# Substitutions in a minibinder against an alphaproteobacterial RNA polymerase sigma factor

Target, an RNA polymerase sigma factor from Alphaproteobacteria: MSDDILGHIPALRAYSRALCRSVPDADDLVQETLLRAIENAHRYRPGTNMRAWLFTIMRNRFLTNCQKSARERTGAADCASRVPQVKAGQEWHMQASELQAALRRMPRHYREAIVLVGALGETYLDASRILDCDIGTIKSRVNRARTMLRKVLQPAF

Starting minibinder, 67 residues: SNDLLWLLLIILIRAQLMPDPKEPFKMGEEALEDSDVPEEFKEEFKQAVEDGDDDKAIEVLRRILSQ

The site was almost entirely helical. It included the target's P10 to A18, its W92 to L103, a largely nonpolar patch around A119, and a stretch from R146 to L153. The starting binder engaged it mainly through helix 1, supported by helices 2 and 4. All structures and outcomes here were predicted by a model, and none was measured. Each mutant was compared with its parent sequence, the best design up to that point.

## L to I at position 12

This substitution was predicted to improve binding and was carried forward. Both side chains rested against the target's A119 from helix 1. Isoleucine branches closer to the backbone and may have fitted this small residue better, but the contacts did not explain the gain.

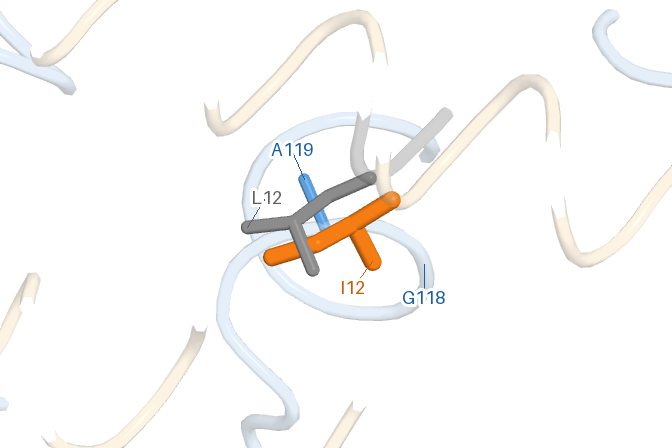
L to I at position 12, with the old side chain gray, the new one orange and target G118 and A119 blue. Here and below, any dashes link polar atoms that lie close in one sampled model; a bond that most other predictions lack is treated as absent in the text.

## I to V at position 11

Valine came out behind in the prediction, so isoleucine stayed. This helix 1 position had touched the target's W92 in the starting design, but made no lasting target contact in either parent or mutant. Valine's smaller size or lower helix propensity may have weakened the binder's own fold.

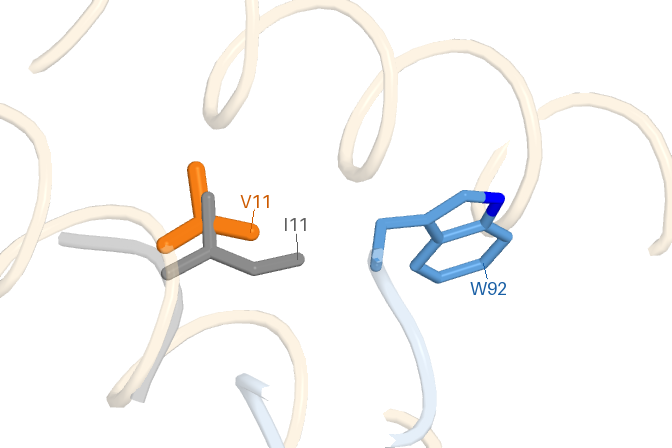
I to V at position 11, with target W92.

## L to M at position 9

Methionine was predicted to be harmless but was not adopted. On helix 1, leucine lay against the target's A14, A119 and L120. Methionine kept A14 and A119 but lost L120, while binder Q16 gained contact with target G118, perhaps an even trade.

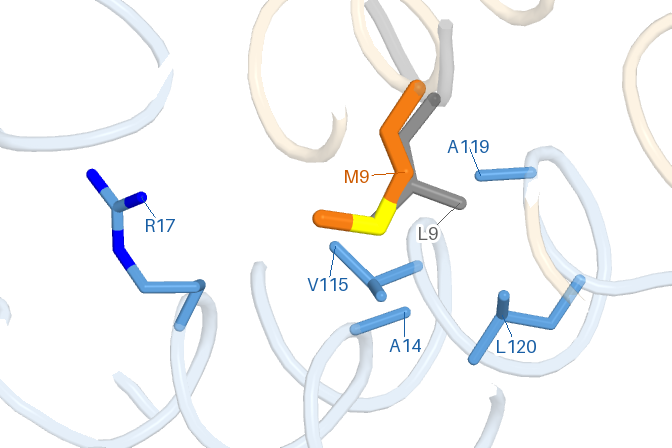
L to M at position 9, with target A14, A119 and L120.

## D to L at position 3

This mutant was predicted to impair binding severely and was discarded. The aspartate, in the loop before helix 1, only grazed the target's R17 and Q85, whereas leucine settled against target H93. Binder L65 and S66 also lost their hydrogen bonds to target A11 and R51. Replacing a negative charge near arginine with a hydrophobic group may have shifted the whole binder.

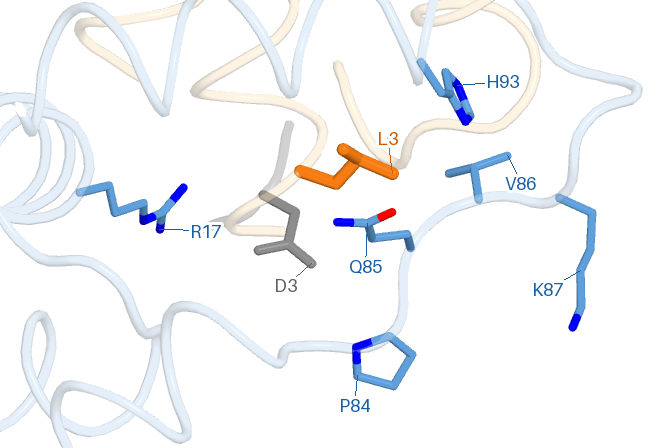
D to L at position 3, with target R17, Q85 and H93.

## S to N at position 66

Asparagine was predicted to be harmful, and serine was retained. Both residues hydrogen-bonded to the target's R51 from the end of helix 4, so the contacts left the difference unexplained.

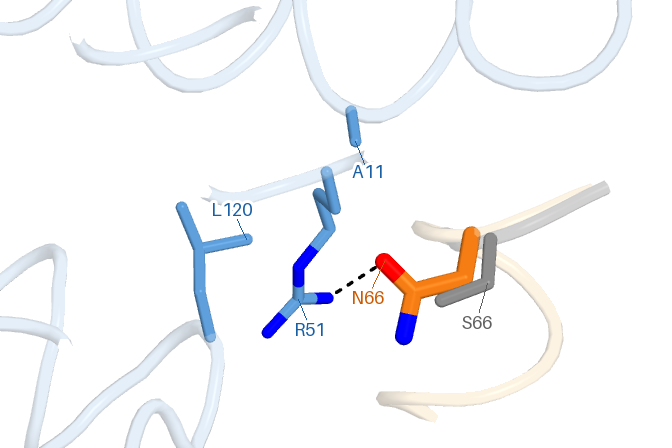
S to N at position 66, with target A11, R51 and L120.

## L to W at position 65

Tryptophan came out level in the prediction and was not kept. Leucine, on helix 4, shared a backbone hydrogen bond with the target's A11; tryptophan instead spread over target P10, A11, A14 and L120. Binder Q16 and R62 gained contacts with target G118 and L120, but binder L5 left target R13. The broader nonpolar coverage apparently only offset the losses.

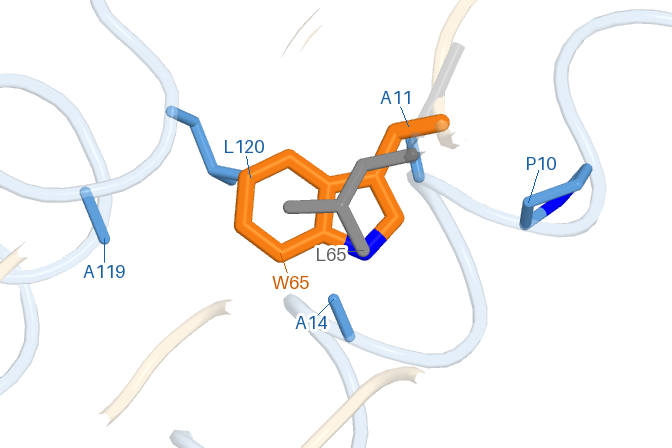
L to W at position 65, with target P10, A11, A14 and L120.

## L to P at position 5

Proline was predicted to be helpful and entered the parent sequence. It preserved leucine's contacts with the target's P10 and R13 and added A14. Binder I13 exchanged target I114 for L99, and binder Q67 gained a backbone hydrogen bond with target G7. Proline is often tolerated in a helix's first turn, and its compact ring may have let helix 1 sit closer.

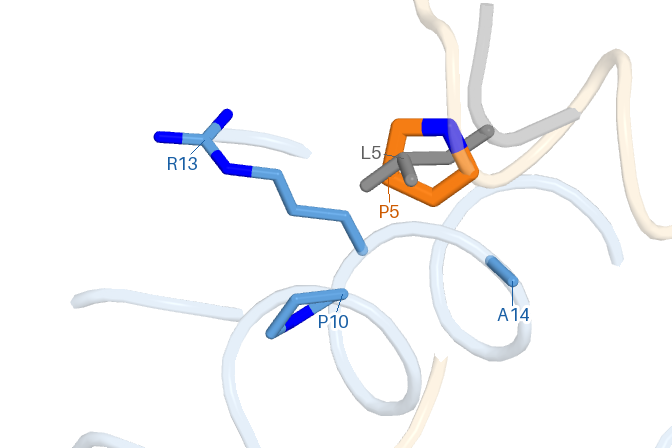
L to P at position 5, with target P10, R13 and A14.

## K to A at position 26

Predicted binding was essentially unchanged, and lysine remained. On helix 2, it had no persistent target partner, and alanine only brushed the target's W92. Binder P5 lost target A14 at no evident cost, suggesting that this contact was dispensable.

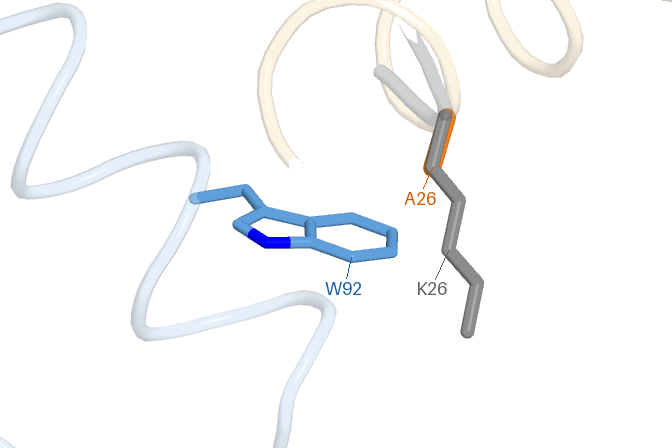
K to A at position 26, with target W92.

## E to M at position 23

This substitution was predicted to be neutral and was set aside. The helix 2 glutamate had skimmed the target's Q95, whereas methionine leaned on target W92. Binder N2 also gained a hydrogen bond involving backbone with target R13, but these additions brought no net advantage.

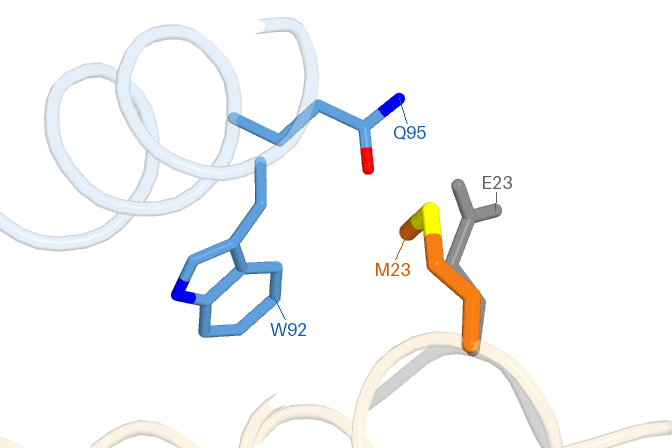
E to M at position 23, with target W92 and Q95.

## Q to G at position 16

Glycine was predicted to impair binding and was rejected. Glutamine had hydrogen-bonded from helix 1 to the backbone of the target's G118; glycine made only a glancing contact with target R150. Binder I13 regained target I114, but binder Q67 lost its bond to target G7. Both the missing hydrogen bonds and glycine's tendency to loosen helices could have contributed.

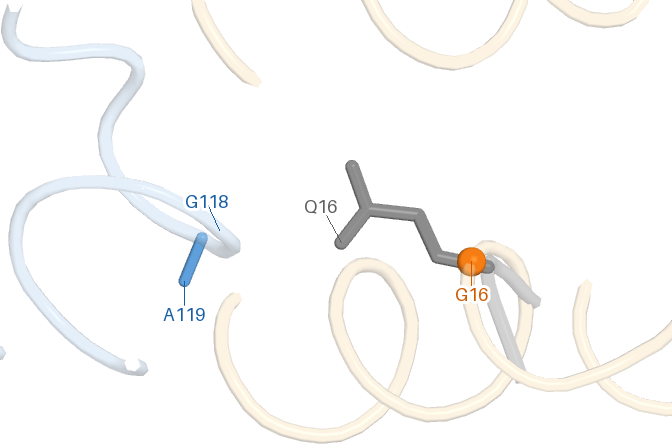
Q to G at position 16, with target G118 and A119.

## R to L at position 14

Leucine came out ahead in the prediction and was carried forward. The helix 1 arginine had hydrogen-bonded to the target's Q95 and lain against both Q95 and L153. Leucine gave up that bond, kept L153 and reached target A96 and L99. A hydrophobic side chain probably suited this nonpolar surface better than a charged one, which is costly to bury.

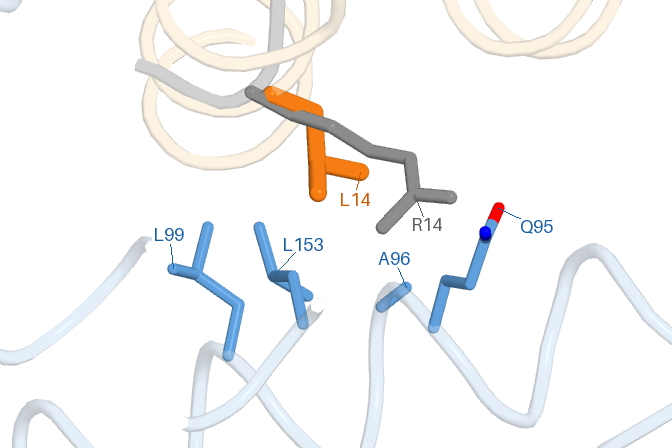
R to L at position 14, with target Q95, A96, L99 and L153.

## I to L at position 10

The exchange was predicted to be harmless, and the parent sequence stood. Both isomers met the target's L99 and Q100 from helix 1, with leucine trading target A96 for W92. Binder N2 gained a backbone-mediated hydrogen bond to target R13, while binder L17 lost target L153. Either hydrophobic shape seemed acceptable here.

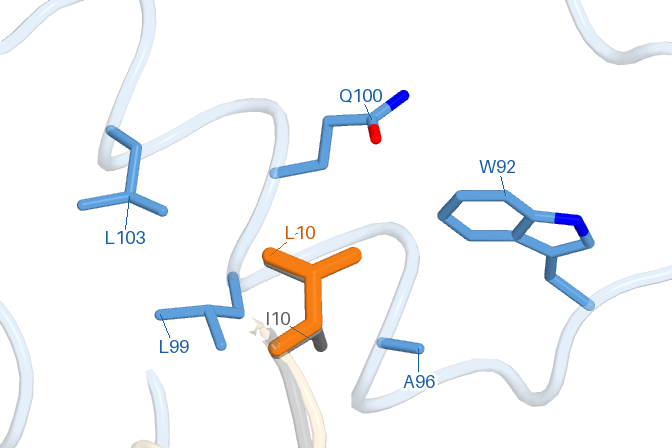
I to L at position 10, with target W92, A96, L99 and Q100.

## L to A at position 9

Alanine was predicted to improve binding and joined the parent sequence. Leucine had pressed against the target's A14, V115 and A119, whereas alanine touched A14 and A119 only lightly. Binder W6, a turn away on helix 1, now reached target V115 and gave up its packing against Q100. The smaller residue may have made room for the tryptophan.

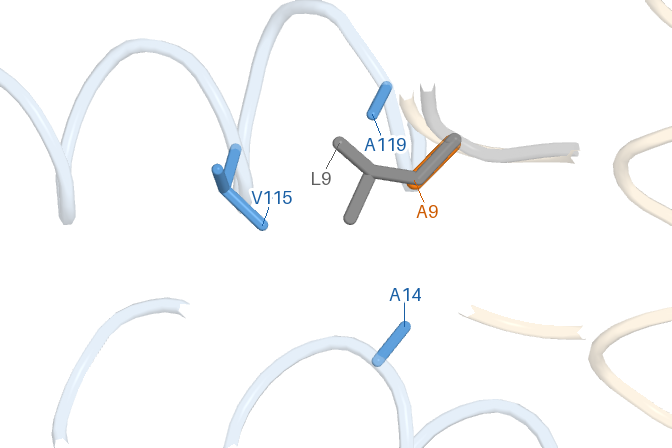
L to A at position 9, with target A14, V115 and A119.

## W to L at position 6

This mutant came out far behind in the prediction, so tryptophan stayed. Its ring extended from helix 1 across the target's A14, R17, A18, L103 and V115, with a hydrogen bond to Q100. Leucine retained only R17, and binder L65 lost target P10. Leucine was probably too small for this pocket, and its side chain could not form the hydrogen bond.

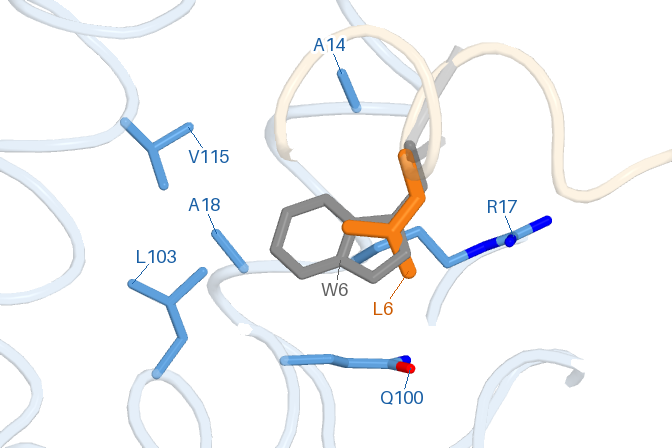
W to L at position 6, with target A14, R17, A18, Q100, L103 and V115.

## E to W at position 30

Tryptophan made no appreciable difference to predicted binding and was not adopted. The helix 2 glutamate had just reached the target's W92, and tryptophan found no stable partner, suggesting a peripheral position.

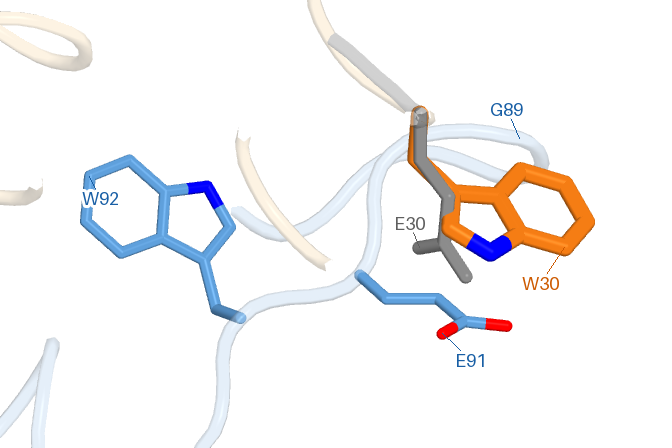
E to W at position 30, with target G89, E91 and W92.

## A to Y at position 9

Tyrosine was predicted to be very harmful, and alanine was retained. Where alanine had made only faint contact, tyrosine pushed against the target's A14, V115, A119 and L120. However, binder P5 lost target R13, and binder W6 lost both target A14 and its hydrogen bond to Q100. Space seemed limited: leucine and methionine had been accommodated, but the rigid ring probably displaced its neighbors.

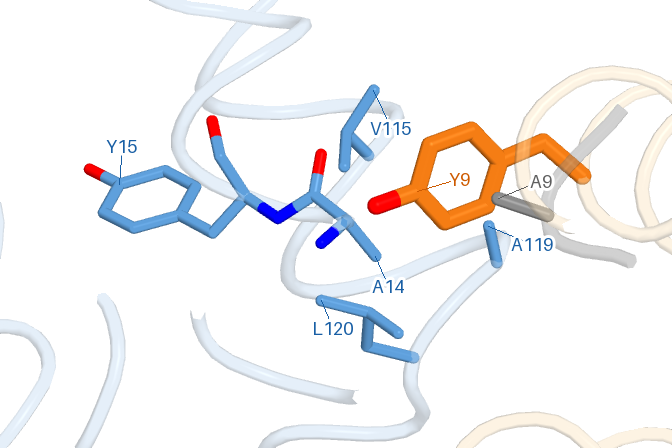
A to Y at position 9, with target A14, V115, A119 and L120.

## The final design and the target's preferences

The best design combined L to P at position 5, L to A at position 9, L to I at position 12 and R to L at position 14. It came out far ahead of the starting design in the prediction, with a confidently modelled interface.

Final sequence: SNDLPWLLAIIIILAQLMPDPKEPFKMGEEALEDSDVPEEFKEEFKQAVEDGDDDKAIEVLRRILSQ

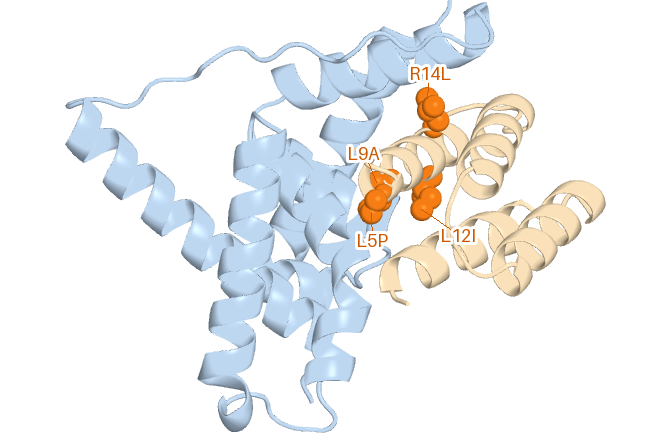
The final complex, with the target pale blue, the binder pale orange and side chains that differ from the start as orange spheres.

The predictions favored a mostly hydrophobic helix 1, with tryptophan at position 6, a small residue beside it at 9, and proline at 5. Isoleucine was preferred at 12, against the target's A119, and leucine at 14, against its A96, L99 and L153. Position 10 accepted isoleucine or leucine. Binder I13 and L17 completed this face but were never varied.

Polar contacts surrounded that core. The predictions favored aspartate at position 3, which formed a salt bridge with target R17 in the final model, glutamine at 16 for the backbone of target G118, and serine at 66 for target R51. Binder R62, L65 and Q67 added hydrogen bonds to the target's backbone.

The predictions most strongly disfavored leucine at position 3 or 6 and tyrosine at 9, followed by valine at 11, glycine at 16 and asparagine at 66. Nonpolar replacements at 23, 26 and 30 on helix 2, or tryptophan at 65, offered no predicted gain.